The starting design is a 94-residue minibinder that lays its first and third helices across outer membrane protein W from Moraxellaceae. Every structure and binding outcome here is a computed prediction, with nothing measured experimentally.

Target sequence: MKAVKLSAIAAAALLSTGAMANVVTDAGNAVVKGAKTAGTAVVDGVKNTGGAVVDGGKTLFKTAVNPAAVSLEVGSLGYGANVAWSVNPTTELQAGWAGGDVTDLFGVDDLKIGDYKYDVRESDFSNPYLGVQMRPASNWLTVGAGVIVPDWEIKATPVENRKTGEKTGLTAKDVEATIENGNDLAPYLTVGFRPNLNKNWGVFGEVGAAYMGKPDVTFTTNEANVSTATQSKIRADIRNEDLLRWFPIAKVGVTYRF

Starting sequence: SEEAKKAFKKFFRKESKEFKKFFKKLKKILGKLRNGEDGKEELKKFLREYGKEPDDDENDLLDLIEDLFIVIARQFTSFFVRFLELLAKIFFNN

In silico complex, binder last:
């Protein structure tokens, strides 16, 4: 299981490396513009005078009950779905959720952070999000921006010192590090491929990142199995892990358009 | 502002928990379909639980997946409406 699931993560990384560099740069400007447009639309829809508030509220609720598309997704944030509402022909609001035991979903049984290799026992992701997605060239190219309200954790035990190769001999009953999201609100940016295949069905792929902040680390230990100094080092190394702070987004999915 | 922050946290915590339950059930059903198990009947039961009665002639998996998308749209539409109601309350009730 590990090799197949790690290959899916590697495939997502390969899609984001060399050939994507120019696309990421060009998409960066489009994402900033899309984020400004989405922010303005939300503020305008809520920020109103008395009469305008009533009319704006009616329009938002009428739009909310008429979604344009539904998607199922799977990726680095987990599995789930999103629903999109059309703002104009090239711009959609999105509300979604992705989660589950993401490390199990992809067969990630270990993590290598700092001085230690960790056995991953489980993870528990729950990531509702709200955002905007645009087609800046009115074609398959998408850019997205928004916020995730993350609630994820990963439970892991240090089992090997990476510098020496020495096994710790520890199990989850002896010591367990719980790694959690740092920020309560994580902004994200994505670029993607979402072709119009036919009237109702489509597929998509998206890559990007969310700023989750430095993760929180809590130890559950049975006695003095791991010294305070070692716990502090582990916490510092995990908190400095770039891929937990700048959490990569890679997802694929299918879309039904109404 | 601090009260608004608490209200948002409570709202998203509750909604996130419900979505987790919903998708955990769905993942299990889709896993059965992937493994060739009796997942089609469980999908029909899931759709009925969320208010979408499959037609008698819905035996094709694609038809059931379309009904699933309708159910998902209902869940997120309800979520988005509740989010807008929360925003209205915060901005007009202080």
């Amino acid at each position: 299981m590990k090799a197949v699931k790690l290959s899916a993560i590697a495939a997502a990384a390969l899609l984001s490396t060399g050939a994507m560099a120019n696309v990421v740069t060009d998409a960066g400007n489009a994402v900033v513009k899309g984020a400004k447009t989405a922010g303005t639309a939300v503020v305008d829809g809520v920020k109103n005078t008395g009469g305008a508030v009533v009319d704006g509220g009616k329009t938002l609720f009428k739009t909310a009950v008429n979604p344009a598309a539904v998607s199922l997704e799977v990726g680095s944030l987990g599995y789930g779905a999103n629903v999109a509402w059309s703002v104009n022909p090239t711009t959609e609001l999105q509300a979604g959720w992705a989660g589950g035991d993401v490390t199990d979903l992809f067969g990630v049984d270990d993590l290598k952070i700092g001085d230690y290799k960790y056995d991953v026992r489980e993870s528990d992701f729950s990531n509702p999000y709200l955002g905007v997605q645009m087609r800046p060239a009115s074609n398959w190219l998408t850019v997205g921006a928004g916020v995730i309200v993350p609630d994820w954790e990963i439970k892991a035990t240090p089992v090997e010192n990476r510098k020496t190769g020495e096994k710790t001999g520890l199990t989850a009953k002896d010591v367990e590090a719980t790694i959690e999201n740092g920020n309560d609100l994580a902004p994200y940016l994505t670029v993607g491929f979402r072709p119009n295949l036919n009237k109702n069905w489509g597929v998509f792929g998206e890559v990007g990142a969310a700023y989750m902040g430095k993760p929180d680390v809590t130890f559950t230990t049975n006695e003095a199995n791991v010294s305070t100094a070692t716990q502090s080092k582990i916490r510092a190394d995990i908190r400095n892990e770039d891929l937990l702070r700048w959490f990569p987004i890679a997802k694929v999915g299918v879309t039904y358009r109404f | 502002s601090e009260e608004a922050k608490k209200a948002f946290k409570k709202f998203f915590r509750k909604e996130s928990k419900e979505f987790k339950k919903f998708f955990k059930k769905l993942k299990k059903i889709l896993g059965k379909l992937r493994n060739g198990e009796d997942g089609k009947e469980e999908l029909k039961k899931f759709l009925r639980e969320y208010g979408k009665e499959p037609d008698d002639d819905e035996n094709d998996l694609l038809d059931l997946i379309e009904d699933l998308f309708i159910v998902i749209a209902r869940q997120f539409t309800s979520f988005f409406v509740r989010f807008l109601e929360l925003l209205a309350k915060i901005f007009f009730n202080n």

The interface is mostly hydrophobic, with binder phenylalanines resting on the target's strands and a few polar links from helix 1. Each variant mutates the reference, the best binder so far, and is compared with it.

Problem: Binder Lys20 lies against target Trp97 and forms a salt bridge with Asp124. Glu66 grazes target Trp201, and Phe91 has no stable contact. Does Lys20→Glu + Glu66→Gln + Phe91→Asp weaken or strengthen binding?

Solution: It weakens predicted binding, and the variant cannot be placed confidently. Glu20 may repel the aspartate that lysine attracted, though the other mutations could contribute.

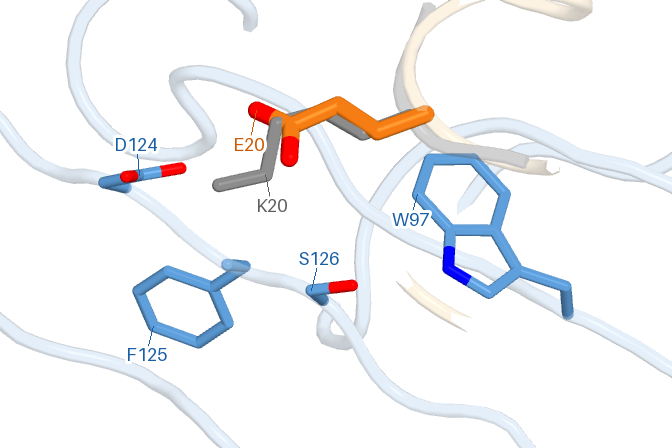
Lys20→Glu near target Trp97 and Asp124, with the old side chain gray, the new one orange and target residues blue. Dashes in these pictures mark polar contacts in a single prediction; a bond that most other predictions lack is treated as absent in the text.

Problem: Binder Ser16 hydrogen-bonds to target Ser126, Phe69 sits against target Val70, Leu72, Trp201 and Tyr256, and Phe80 meets target Ala64 and Trp85. What does Ser16→Asn + Phe69→Leu + Phe80→Lys do to binding?

Solution: It impairs modelled binding, leaving no reliable pose. Removing two rings and putting a charge on a nonpolar patch are plausible causes.

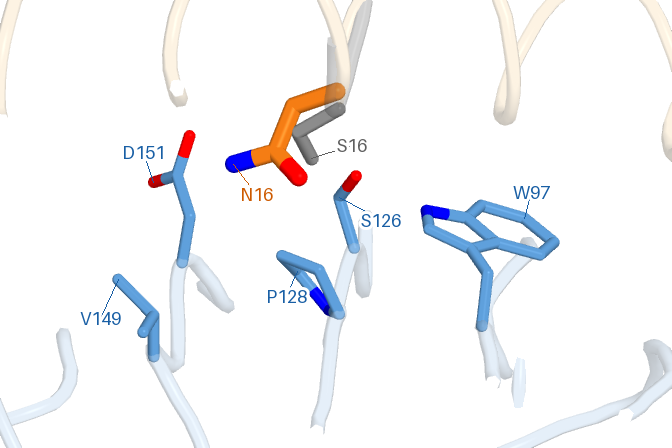
Ser16→Asn, overlaid on the reference pose, near target Ser126 and Pro128.

Problem: Binder Phe76 covers target Ala81, Val83, Ala95, Gly96 and Trp97. Leu84 touches target Leu60 and Phe61, while Leu87 has no lasting partner. Does Phe76→Leu + Leu84→Phe + Leu87→Met make a better binder?

Solution: No, a far worse one in prediction, with uncertain placement. All three side chains stay hydrophobic, suggesting that shape matters too.

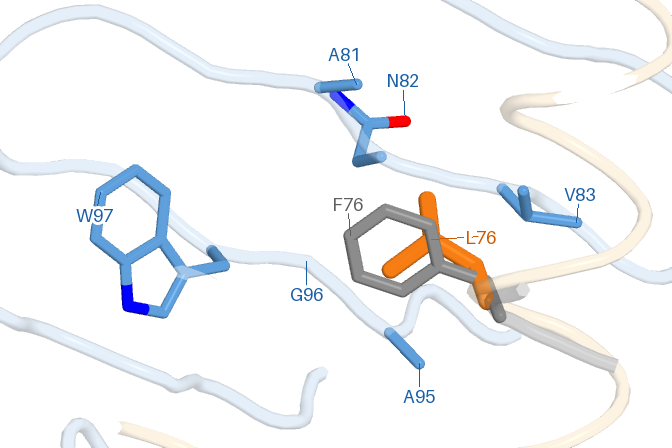
Phe76→Leu, overlaid on the reference pose, near target Ala81, Val83 and Trp97.

Problem: Would Phe76→Met alone, replacing that same ring over target Ala81, Val83 and Trp97, make binding worse or better?

Solution: Better, by prediction, and this variant becomes the reference. Met76 keeps target Ala81, Val83 and Gly96, adds Asn82, and releases Ala95 and Trp97. The pose shifts: binder Ser16 hydrogen-bonds to target Trp97, Phe23 reaches target Leu72, and Glu66 reaches target Tyr256, while binder Phe79 and Phe83 lose contacts. Flexible, unbranched methionine may let the helix settle more comfortably.

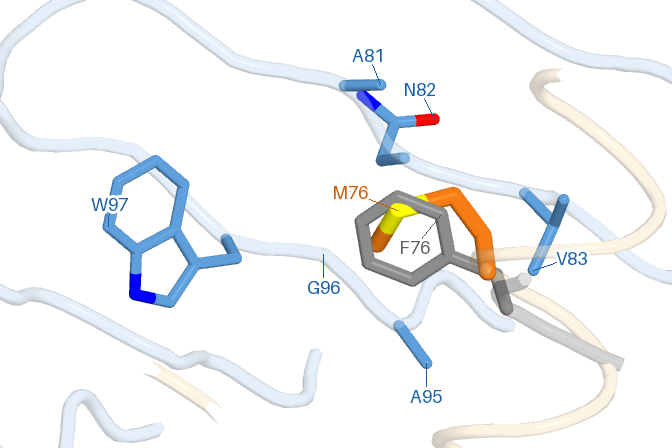
Phe76→Met near target Ala81, Asn82, Val83 and Gly96.

Problem: Binder Leu84 now only brushes target Phe61 and Ala64. Does Leu84→Ala reduce binding?

Solution: Yes, predicted binding falls sharply and the pose becomes uncertain. Such light contacts hardly explain this; leucine's size and shape may help seat the helix.

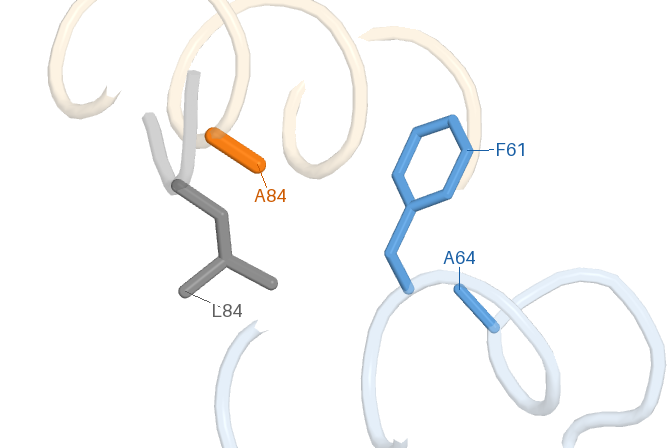
Leu84→Ala near target Phe61 and Ala64.

Problem: Binder Phe23 spans target Leu72, Tyr79, Gly80, Ala81 and Trp97. Leu84 skims target Phe61, and Glu85 leans on it. Does binding survive Phe23→Val + Leu84→Glu + Glu85→Phe intact?

Solution: No, it is predicted to weaken greatly, with no dependable pose. Valine probably cannot cover the ring's patch, and Glu84 brings charge to nonpolar surroundings.

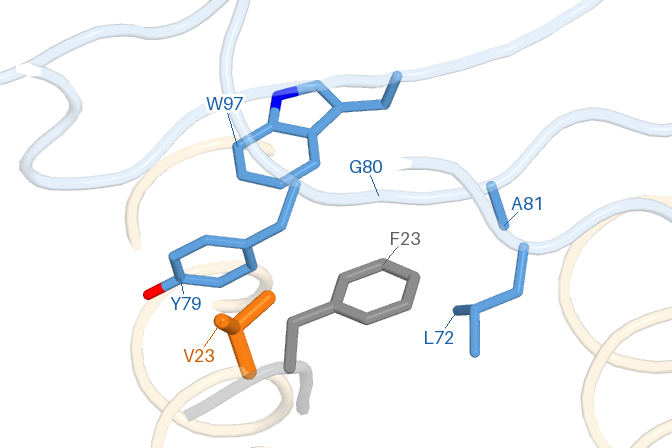
Phe23→Val, overlaid on the reference pose, near target Tyr79, Gly80 and Trp97.

Problem: Binder Phe23 occupies that same patch, Phe80 rests on target Trp85, Ala95 and Leu130, and Phe92 touches target Val43. Does Phe23→Tyr + Phe80→Leu + Phe92→Gly weaken or strengthen binding?

Solution: It greatly weakens computed binding, and no convincing pose emerges. Lost aromatic surface or a poorly accommodated tyrosine hydroxyl could be responsible.

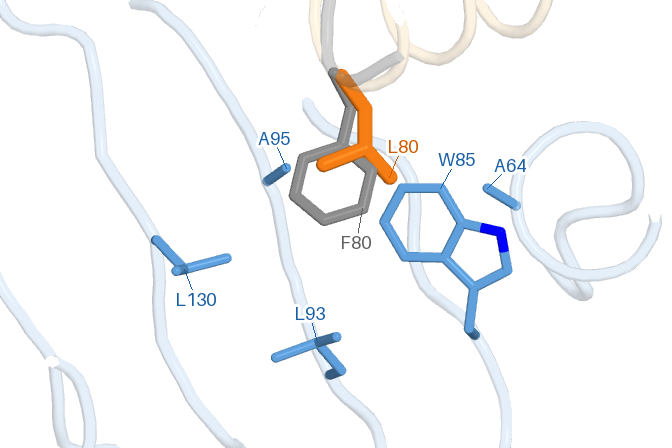
Phe80→Leu, overlaid on the reference pose, near target Trp85, Ala95 and Leu130.

Problem: Binder Leu62 and Glu66 flank target Trp201, Glu66 also meets target Tyr256, and Ile72 touches target Val70. What does Leu62→Tyr + Glu66→Leu + Ile72→Tyr do to binding?

Solution: It severely impairs predicted binding, leaving the placement unresolved. The bulky tyrosines may crowd the interface, although no mutation is isolated.

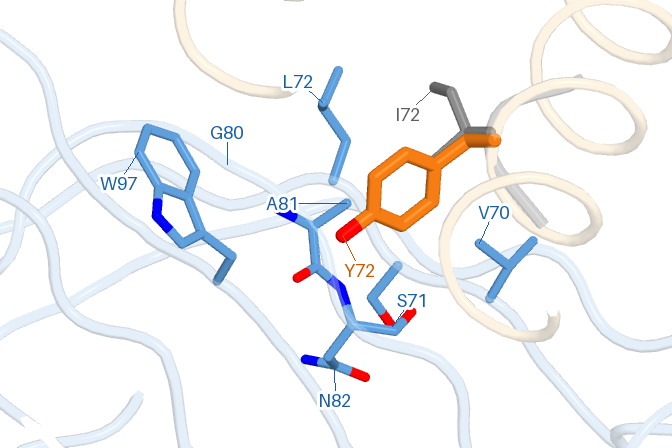
Ile72→Tyr, overlaid on the reference pose, near target Val70, Leu72 and Ala81.

Problem: Binder Thr77 touches target Val65, while Lys52, in a loop, and Ala88 have no regular partners. Does Lys52→Leu + Thr77→Val + Ala88→Ile make a better binder?

Solution: Yes, the prediction improves, giving a new reference. Val77 keeps target Val65 and adds Pro67, Ile88 reaches target Phe61, and Leu52 makes no stable contact. As the pose shifts, binder Lys27 leaves target Tyr79. Trading a hydroxyl for a methyl and enlarging an alanine probably suit this greasy stretch, though the credit cannot be divided.

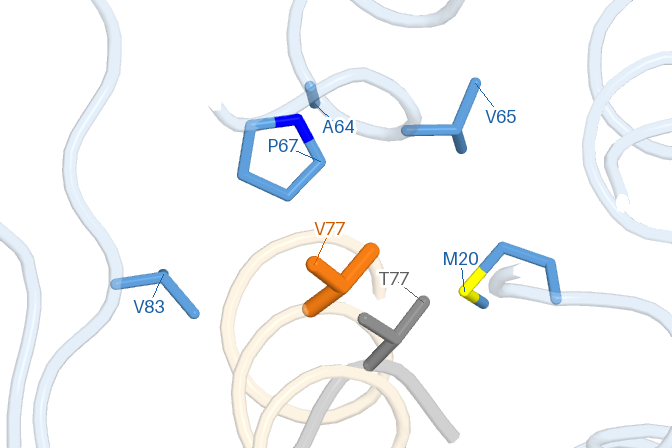
Thr77→Val near target Val65 and Pro67.

Problem: Binder Leu87 has no consistent target contact. Would Leu87→Gln make binding worse or better?

Solution: Much worse, as modelled, and the pose is no longer trustworthy. Target contacts do not explain it; leucine may support the binder's own packing.

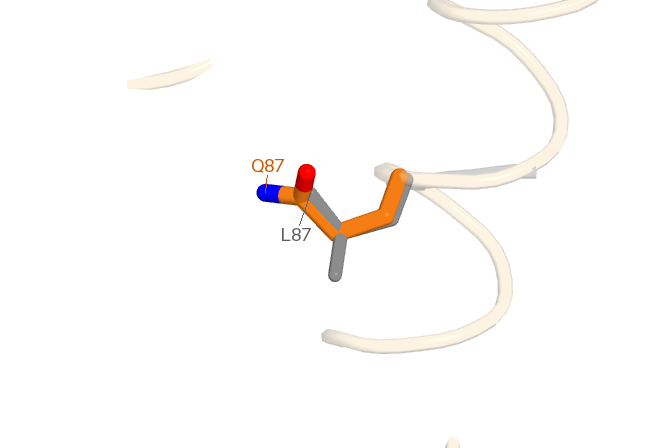
Leu87→Gln, overlaid on the reference pose, with no target residue close enough to draw.

Problem: Binder Phe23 still covers target Leu72, Tyr79, Gly80, Ala81 and Trp97. Does Phe23→Leu reduce binding?

Solution: Yes, predicted binding drops steeply, with no clear pose. Glycine and alanine leave an open surface beside the target's aromatics, which a flat, nonpolar ring likely fills better than leucine.

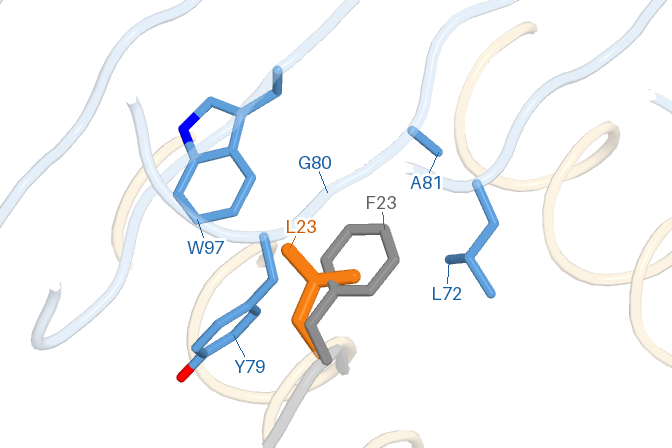
Phe23→Leu, overlaid on the reference pose, near target Gly80, Ala81 and Trp97.

Problem: Binder Ala73 touches target Val70 and Phe258, while Asp63 and Arg74 lack stable contacts. Does binding survive Asp63→Glu + Ala73→Lys + Arg74→Asn intact?

Solution: Yes, and it is predicted to improve, so this becomes the reference. Lys73 keeps alanine's partners and adds target Pro67; Glu63 and Asn74 gain none. Lysine's long hydrocarbon stem may supply extra packing, but its companions could help indirectly.

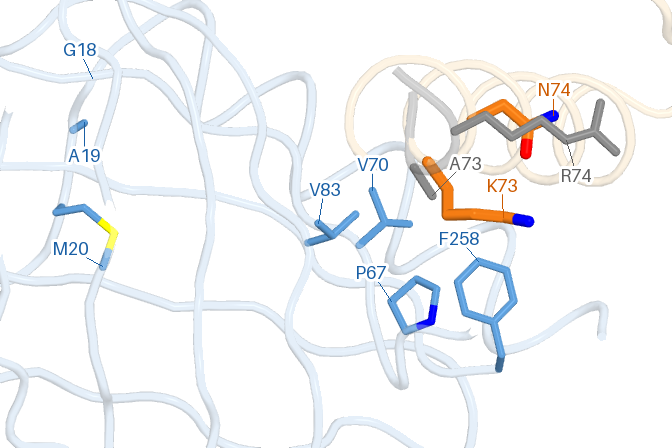
Ala73→Lys and Arg74→Asn near target Pro67, Val70 and Phe258.

Problem: Binder Phe69 nestles among target Val70, Ser71, Leu72, Trp201, Val254 and Tyr256. Phe80 meets target Ala64, Trp85 and Ala95, and Lys27 has no steady partner. Does Lys27→Tyr + Phe69→His + Phe80→Ile weaken or strengthen binding?

Solution: It weakens modelled binding substantially, and placement is doubtful. Smaller, more polar histidine probably suits this hydrophobic site poorly, and Ile80 gives up another ring.

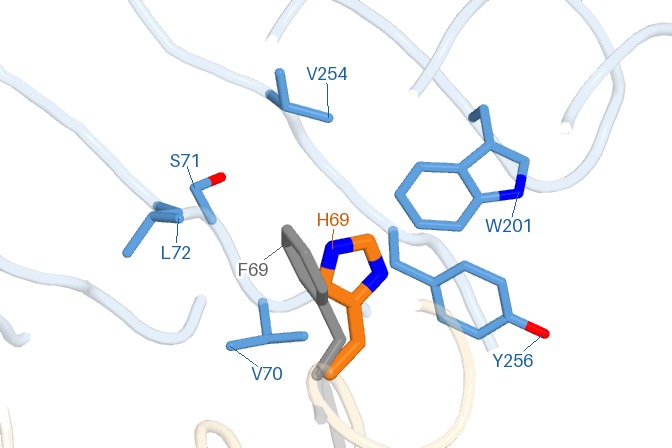
Phe69→His, overlaid on the reference pose, near target Leu72, Trp201 and Tyr256.

Problem: Binder Phe23 remains on the patch around target Gly80, Glu66 lies against target Trp201 and Tyr256, and loop residue Asp60 has no persistent contact. What does Phe23→Lys + Asp60→Pro + Glu66→Ala do to binding?

Solution: It badly impairs predicted binding, yielding no credible pose. Losing the Phe23 ring again is a likely cause, though proline could distort the loop and Ala66 offers less packing.

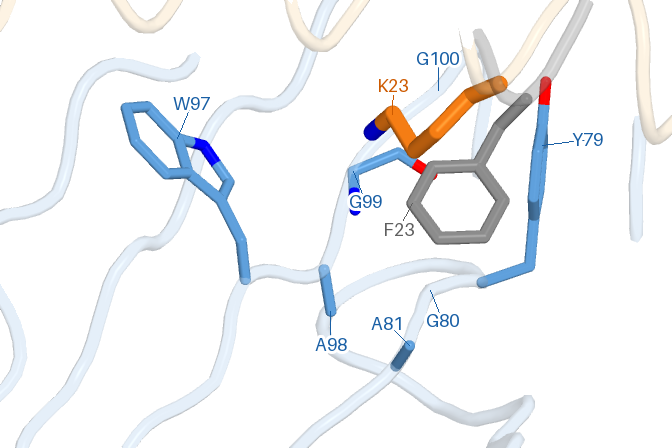
Phe23→Lys near target Tyr79, Gly80 and Trp97.

The best design carries Lys52→Leu + Asp63→Glu + Ala73→Lys + Arg74→Asn + Phe76→Met + Thr77→Val + Ala88→Ile. Its interface is modelled with confidence, and it is predicted to bind far better than the start.

Final sequence: SEEAKKAFKKFFRKESKEFKKFFKKLKKILGKLRNGEDGKEELKKFLREYGLEPDDDENDLLELIEDLFIVIKNQMVSFFVRFLELLIKIFFNN

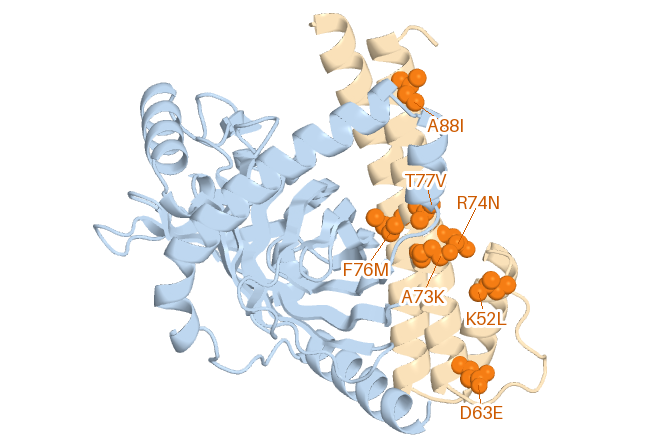
The final complex, with the target pale blue, the binder pale orange and side chains that differ from the start as orange spheres.

The predictions favor a broad, closely fitted hydrophobic face. On helix 1, they favor binder Phe23 beside target Gly80 and Trp97, with Ser16 hydrogen-bonding to target Ser126, Lys20 pairing with target Asp124, and Lys5 and Lys9 with target Asp184. On helix 3, they favor flexible Met76 over target Ala81 and Val83, and Leu84 near target Phe61. Evidence from combined mutations also supports Phe69 by target Trp201, Phe80 by target Trp85, long Lys73 and nonpolar Val77 by target Pro67, and Ile88 on target Phe61.

They argue against replacing Phe23, shrinking Leu84 or making Leu87 polar, however little the last two touch the target. Less certainly, they discourage removing the rings at binder positions 69 and 80, adding tyrosines at 62 and 72, or reversing the charge at 20.